# Antibody edits against a Carnobacterium DUF771 protein

The target is a DUF771 domain-containing protein from Carnobacterium.

Target sequence: MALDELVNELIEIKVNEKMHQLKSEMDLFKPFFKINILSDEIEKTPKWIRENLCTDELMKKKLVKKIGGEWHFRNPEIFKYLHDEWWLKK

Starting Fv, with heavy and light chains each numbered sequentially: VH: EVQLLESGGGLVQPGGSLRLSCAASGFTISNYPMSWVRQAPGKGLEWVSSISRKIGIAYYADSVKGRFTISRDNSKNTLYLQMNSLRAEDTAVYYCARTPRKGDLSEDNQAVWGQGTTVTVSS VL: QAVLTQPASLSASPGASASLTCTLRSGFNVGSVWIYWYQQKPGSPPQYLLRYKSDSYKQQGSGVPSRFSGSKDASANAGILLISGLQSEDEADYYCMIDLFFRLVFGGGTKLTVL

Predicted structure:
Amino acid sequence: MALDELVNELIEIKVNEKMHQLKSEMDLFKPFFKINILSDEIEKTPKWIRENLCTDELMKKKLVKKIGGEWHFRNPEIFKYLHDEWWLKK
Amino acid sequence: EVQLLESGGGLVQPGGSLRLSCAASGFTISNYPMSWVRQAPGKGLEWVSSISRKIGIAYYADSVKGRFTISRDNSKNTLYLQMNSLRAEDTAVYYCARTPRKGDLSEDNQAVWGQGTTVTVSS
Amino acid sequence: QAVLTQPASLSASPGASASLTCTLRSGFNVGSVWIYWYQQKPGSPPQYLLRYKSDSYKQQGSGVPSRFSGSKDASANAGILLISGLQSEDEADYYCMIDLFFRLVFGGGTKLTVL
Repeated sequence: MALDELVNELIEIKVNEKMHQLKSEMDLFKPFFKINILSDEIEKTPKWIRENLCTDELMKKKLVKKIGGEWHFRNPEIFKYLHDEWWLKK
Repeated sequence: EVQLLESGGGLVQPGGSLRLSCAASGFTISNYPMSWVRQAPGKGLEWVSSISRKIGIAYYADSVKGRFTISRDNSKNTLYLQMNSLRAEDTAVYYCARTPRKGDLSEDNQAVWGQGTTVTVSS
Repeated sequence: QAVLTQPASLSASPGASASLTCTLRSGFNVGSVWIYWYQQKPGSPPQYLLRYKSDSYKQQGSGVPSRFSGSKDASANAGILLISGLQSEDEADYYCMIDLFFRLVFGGGTKLTVL
């Protein structure tokens, strides 16, 4: 394999790594995001999130919805709800 | 070495304004939740404000809502606290703090405090 | 009612152990949260000691001696900081903290006296 071909392969690997990083960061700014992003941000398991946040109450508040079999959460409103309202009901 | 260095404290009259700065080194400030915590003379620690990582959602204690604004400048790796309508009860040492990511147990992921900057609100 | 309650003071002899408690208000579950512990000496900023959620999820602060350890008493709804082999330099204020969805809540602090 020629040196030019090796350099091009390394460039492609680096570009792919950067694209993954950028896509991951862009998902944080979408108007809705999936359970894994919420789990990472609030540091609760997906199980905890399903049990506590995927409720009829929060769907009525338009903070969560199910699209194509997957739970989606309104950004940034779900965080403000957790901070301001959810834990005060205890 | 991870460090936080606060500045901008001073003596101000009631109703006045100050802006505190917290310069971070050894890490990228937008990768962690960042907070301001204050301590009045002879008193305990009181949370003032936080900003979430990446998204940058701001949160405030009830005692400072509407008067204080937390922000950051990622290009300068610096956290700010704009304090308006200052009151005597805002007199405290103000600390900048980093909270670790909970699921990351690595040595690099430690809680970090700055040295503090003193704000005195007095007639 | 305060979310976290710590005794205002505690005394213990050099070489003994001190058990510092951080009790959560009714309605909160100590098993569901990380408990953070900080040490503060006069004229100095707080220093991170450790944090504890369970025996499988805990972190010692960098350079913090292993004689500092965290645990929980579920029946008392409390986090515990254990300091064994007390030394005179352990005389300080100790704060517990929890993070409630981007709200940091501190206990009132315990003044530990070693005498």

Structures and outcomes alike are computed rather than measured, with each edit judged by how a prediction model scores the interface.

## CDR-H2 and CDR-L3 against the target's helices

The first step is heavy R53A, and the modelled interaction is essentially unchanged. This CDR-H2 arginine forms salt bridges with target D40 and E41, whereas alanine only grazes E41. A new bridge from light R103 to target D84 may compensate. The starting design remains the current lead.

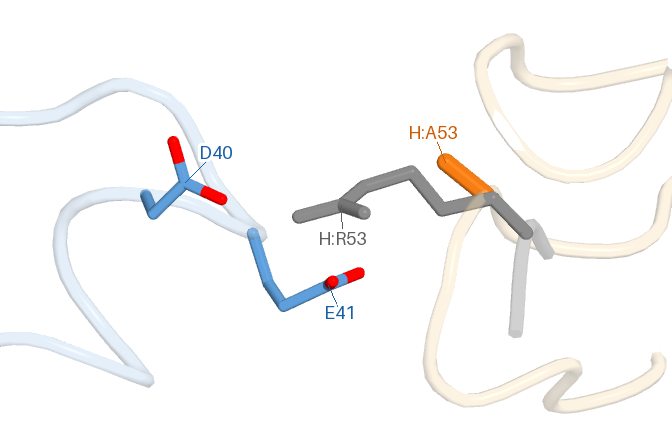
Heavy R53A beside target D40 and E41, with the old side chain gray, the new one orange and target residues blue. The close-ups each come from a single predicted structure, whose polar contacts are dashed; some don't hold up in repeat predictions, and the text doesn't count them.

Light F101R makes the modelled interaction far weaker. In CDR-L3, the phenylalanine nestles among target I42, K44, W48, L82 and W86, with a backbone hydrogen bond to H83. The arginine variant cannot be placed reliably, probably because this largely hydrophobic pocket accommodates charge poorly.

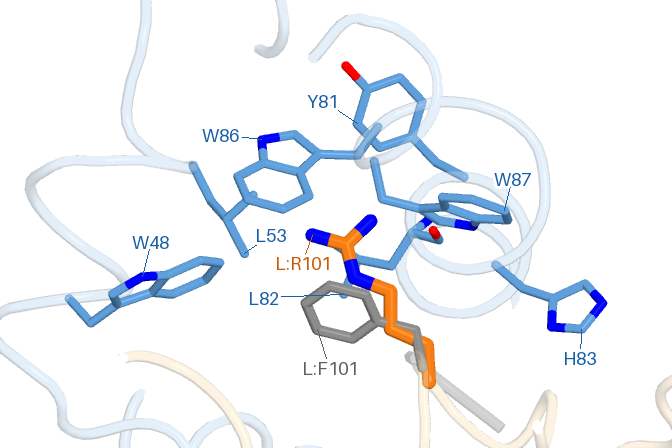
Light F101R laid onto the earlier pose, near target W48, L82, H83 and W86.

Light R103N, also in CDR-L3, is inferior by the score. Arginine lies against target H83 and W87 and hydrogen bonds to both the side chain and backbone of H83. Asparagine keeps only the side-chain bond, apparently lacking the reach for the rest.

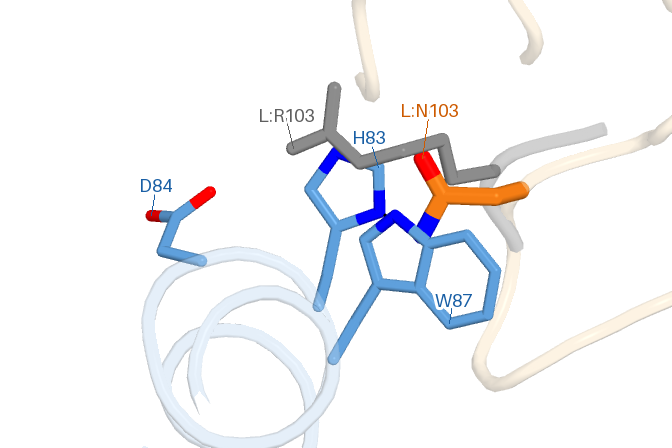
Light R103N with target H83, D84 and W87.

With heavy I55H in CDR-H2, the modelled interaction weakens. Isoleucine touches target L28 and F79, while histidine instead meets and hydrogen bonds to E41. Neighbouring heavy K54 also loses target E25 and L28. The new polar contacts seem a poor trade for hydrophobic packing.

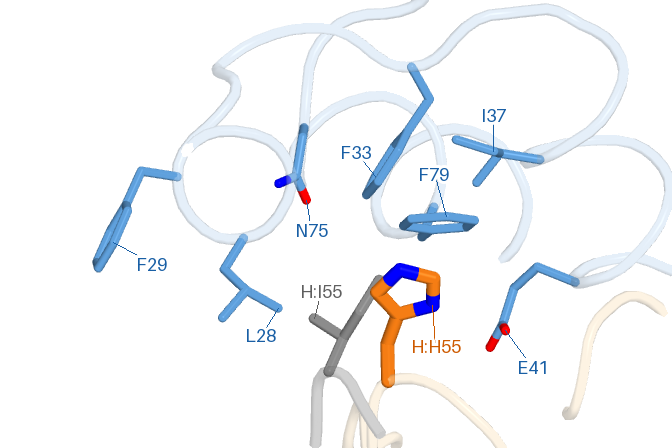
Heavy I55H among target L28, E41 and F79.

Light F101M scores as inferior to the current lead. Methionine preserves the contacts with target W48, L82, W86 and H83 but gives up I42 and K44. A flexible hydrophobic chain appears to fill this pocket less completely than a broad ring.

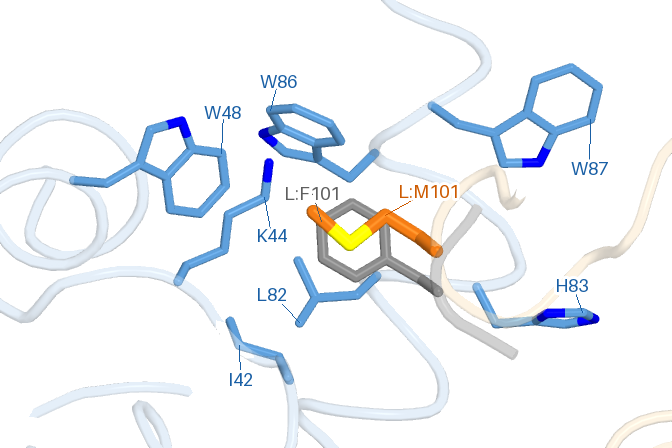
Light F101M amid target I42, K44, W48, L82 and W86.

The next step, light F101N, greatly weakens the modelled interaction, and no dependable pose emerges. Asparagine is neutral, so charge is not the only hazard here: a small polar group likely cannot replace the ring's hydrophobic surface.

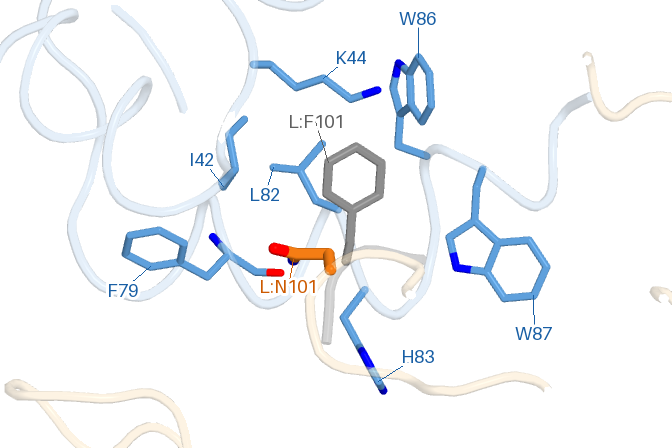
Light F101N overlaid on the earlier pose, with target I42, L82 and W86.

Heavy I55F strengthens the modelled interaction and becomes the current lead. Phenylalanine keeps target L28 and F79 and extends to F33, I37, E41 and N75. Nearby, heavy S52 gains a hydrogen bond to target E41. The wider packing plausibly outweighs the salt bridges that heavy R53 and K54 lose to target E41 and E25.

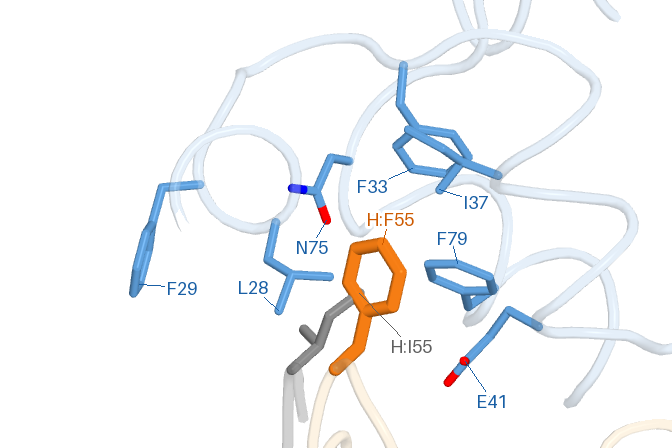
Heavy I55F surrounded by target L28, F33, I37, E41, N75 and F79.

On that new background, heavy F55Y is inferior by the score. Tyrosine retains target L28, I37 and E41 and picks up S24, but leaves F33, N75 and F79. Its hydroxyl may be awkward to bury, steering the ring away from those residues.

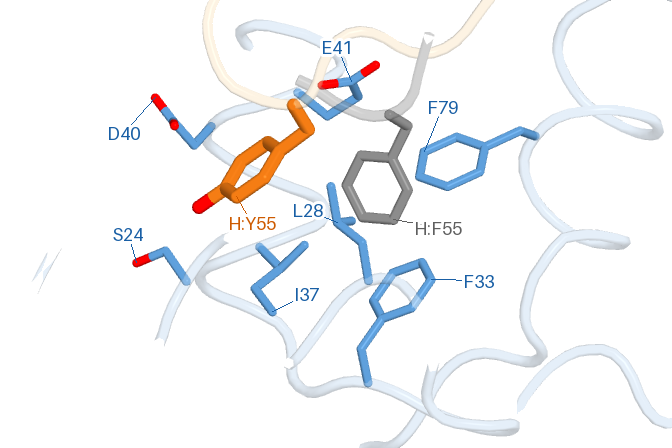
Heavy F55Y with target S24, L28, F33, I37, E41 and F79.

The modelled interaction becomes much weaker with light F101E. There is no trustworthy pose to interpret, but burying a carboxylate where the ring sat should be costly. Neither sign of charge is favored at this position.

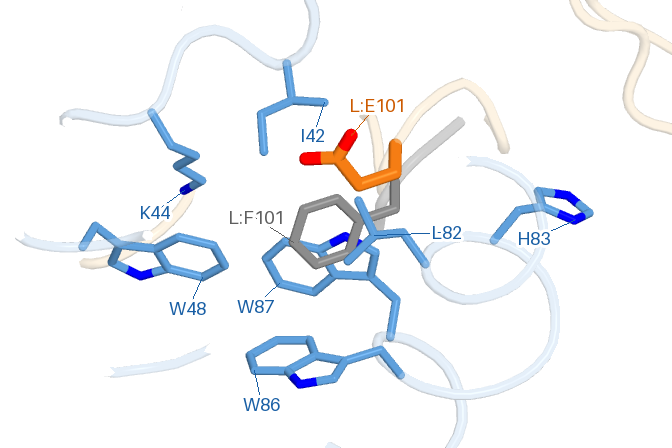
Light F101E near target I42, K44, W48, L82 and W86.

Heavy I57E, in CDR-H2, gives a weaker modelled interaction. Isoleucine rests on target F79, whereas glutamate only brushes P76, F79 and K80. It forms no salt bridge with that lysine, so the cost may come from an unpaired charge beside a hydrophobic surface.

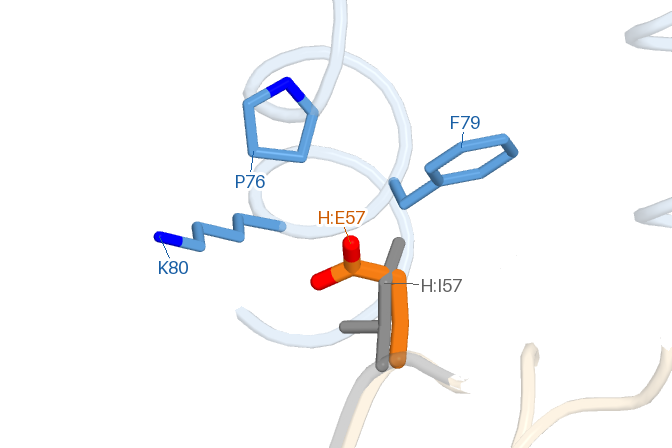
Heavy I57E beside target P76, F79 and K80.

Light R103E is far inferior by the score. The arginine's hydrogen bond to target H83 and packing against H83 and W87 give way to a complex too uncertain to read. Repulsion from nearby target D84 is a reasonable guess at why the acid fares so badly.

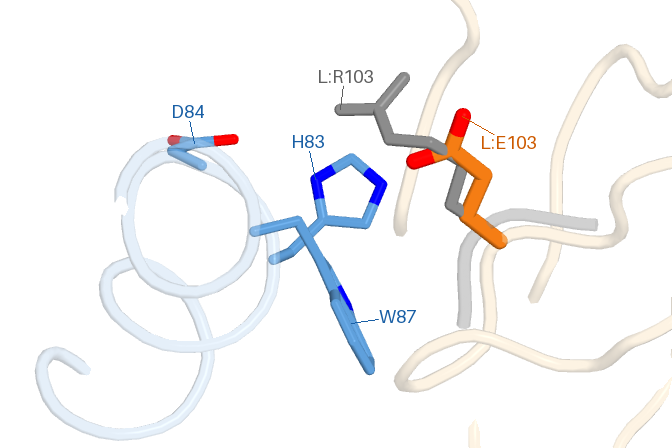
Light R103E alongside target H83, D84 and W87.

## CDR-L1 and the target's C-terminus

Light S32E is superior by the score and joins heavy I55F in the current lead. The CDR-L1 serine hardly reaches target K44, while glutamate forms a salt bridge with the terminal K90. Heavy K102 also gains a bridge to target E43. Giving an underused position a complementary charge probably helps, though either new pairing could contribute.

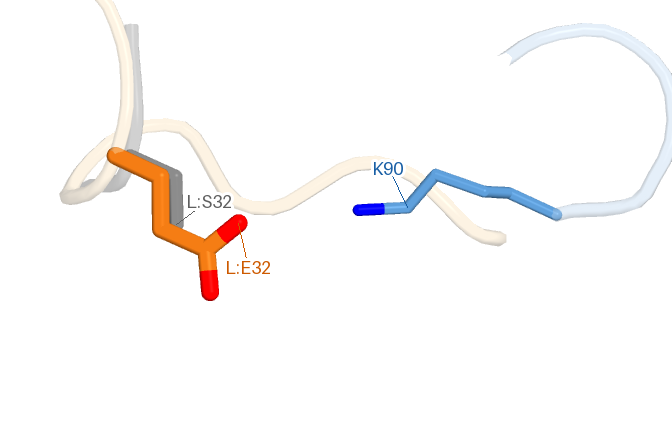
Light S32E next to target K90.

## CDR-H2 around target E41 and H83

Heavy F55Y, now tried with light E32 present, makes the modelled interaction far weaker. Tyrosine again reaches target S24 at the expense of F33, N75 and F79, and this time loses L28 too. Heavy R101 also drops its salt bridges to target D40 and E43. The preference for phenylalanine therefore holds in both backgrounds.

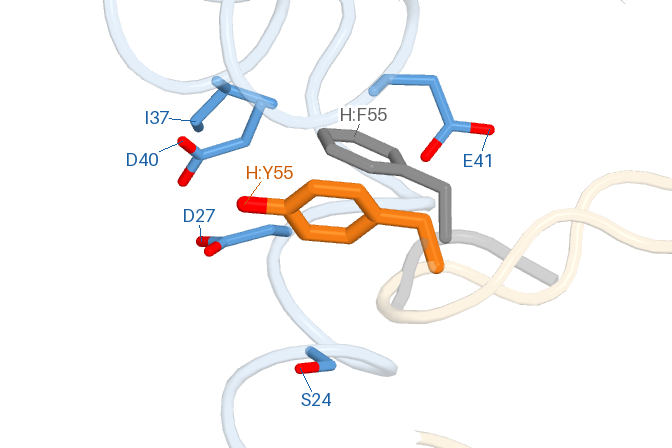
Heavy F55Y with the old binder laid onto the new pose, near target S24, I37 and E41.

By the score, heavy Y59M is greatly inferior. Both side chains lie against target H83, so the local contact does not explain the drop. The effect may be indirect: hydrogen bonds from the light F101 backbone to target H83 and from light R103 to the H83 backbone disappear, as does the bridge between heavy K102 and target E43.

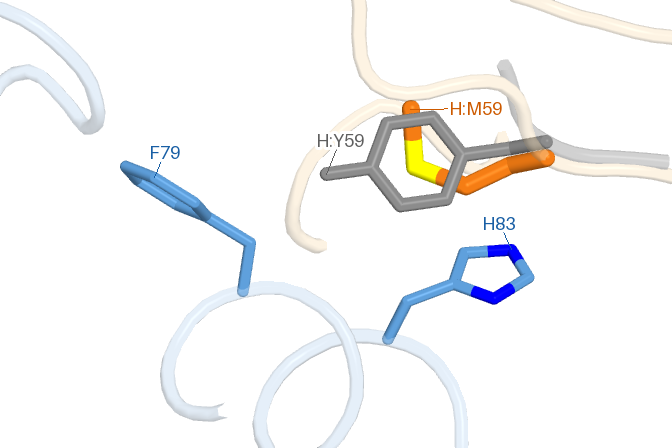
Heavy Y59M with target F79 and H83.

Heavy R53K weakens the modelled interaction. Lysine keeps the hydrogen bond to the target D40 backbone and touches E41, but its salt bridge goes to E43 instead of D40. Meanwhile, heavy R101 and K102 in CDR-H3 lose their own bridges to target E43. Since alanine was tolerated in the starting design, competition for that acid is a likelier explanation than a strict need for arginine.

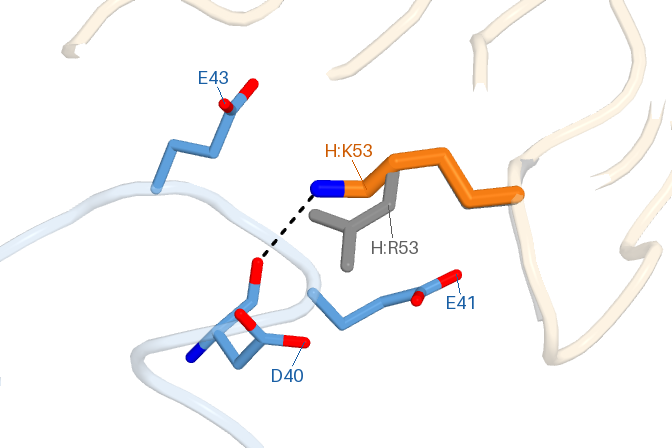
Heavy R53K facing target D40, E41 and E43.

## The target surface from F79 to L88

With light F28I in CDR-L1, the modelled interaction gets stronger, and the edit enters the current lead. Both residues contact target W87, but their surroundings differ. Light E32 and F101 now meet that tryptophan, while light R103 leaves it and forms a salt bridge with target D84. The smaller side chain may give its neighbours room to settle.

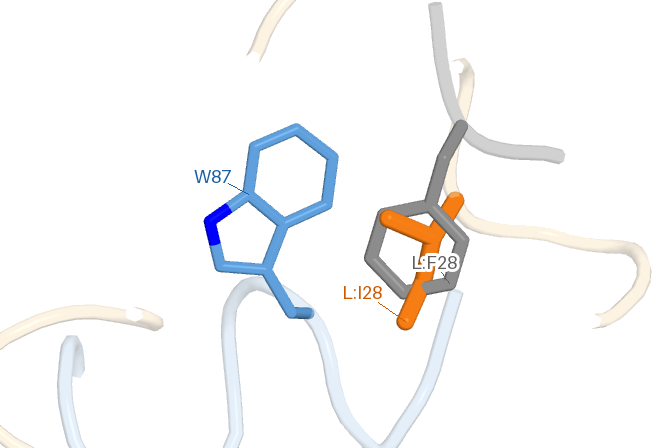
Light F28I against target W87.

Heavy I57T leaves the modelled interaction about level and is not carried forward. Threonine only skims target F79, where isoleucine sat closely, while the heavy F55 backbone gains a hydrogen bond to target E41. That packing seems dispensable, which points to charge as glutamate's earlier problem here.

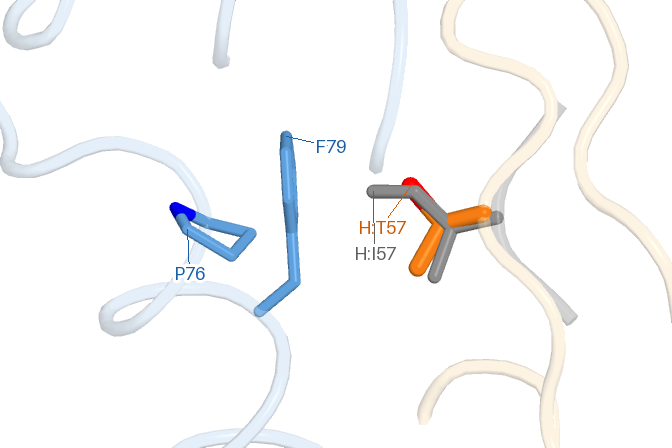
Heavy I57T near target P76 and F79.

Light R103H comes out inferior by the score. Histidine still touches target H83 but loses the hydrogen bonds to it, the contact with L88 and the salt bridge to D84. Shorter and mostly uncharged, it apparently cannot do all of arginine's jobs.

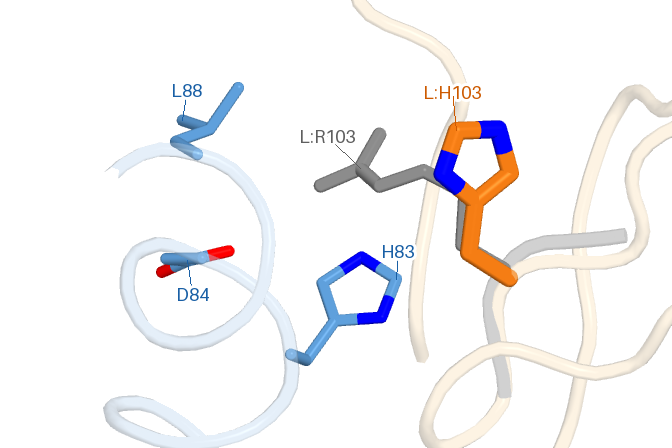
Light R103H beside target H83, D84 and L88.

## The interface as a whole

The best design carries heavy I55F + light S32E + light F28I. Its modelled interaction is far stronger than the starting design's, and its interface is predicted with confidence.

Final sequence: VH: EVQLLESGGGLVQPGGSLRLSCAASGFTISNYPMSWVRQAPGKGLEWVSSISRKFGIAYYADSVKGRFTISRDNSKNTLYLQMNSLRAEDTAVYYCARTPRKGDLSEDNQAVWGQGTTVTVSS VL: QAVLTQPASLSASPGASASLTCTLRSGINVGEVWIYWYQQKPGSPPQYLLRYKSDSYKQQGSGVPSRFSGSKDASANAGILLISGLQSEDEADYYCMIDLFFRLVFGGGTKLTVL

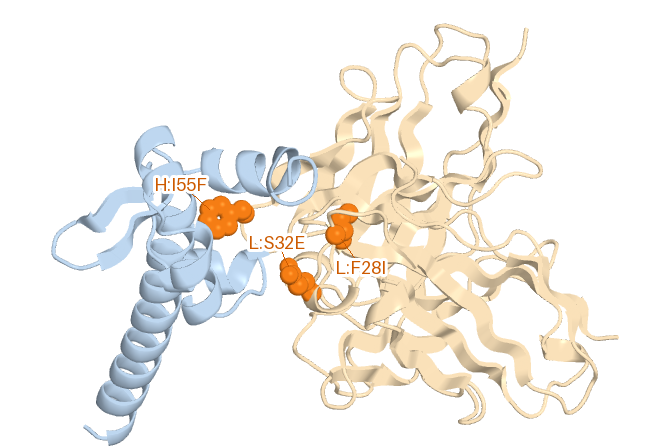
The final complex, with the target pale blue, the binder pale orange and the side chains changed from the start as orange spheres.

The predictions favor two phenylalanine anchors: light F101 among target I42, W48, L82 and W86, and heavy F55 across target L28, F33, I37 and F79. Around target H83 they prefer tyrosine at heavy 59 and arginine, with its reach, charge and hydrogen bonds, at light 103. Heavy R101 and K102 pair with the target's acidic D40 and E43 patch, although neither was edited.

Near target W87, the predictions favor isoleucine over phenylalanine at light 28 and glutamate over serine at light 32. That glutamate ends up against target W87 without its K90 salt bridge, so the bridge may not be its whole contribution.

They disfavor charged or small polar residues at light 101, where even methionine falls short, polar rings at heavy 55, acids at heavy 57 or light 103, and lysine at heavy 53. Alanine at heavy 53 and threonine at heavy 57 are tolerated, but bring no predicted gain.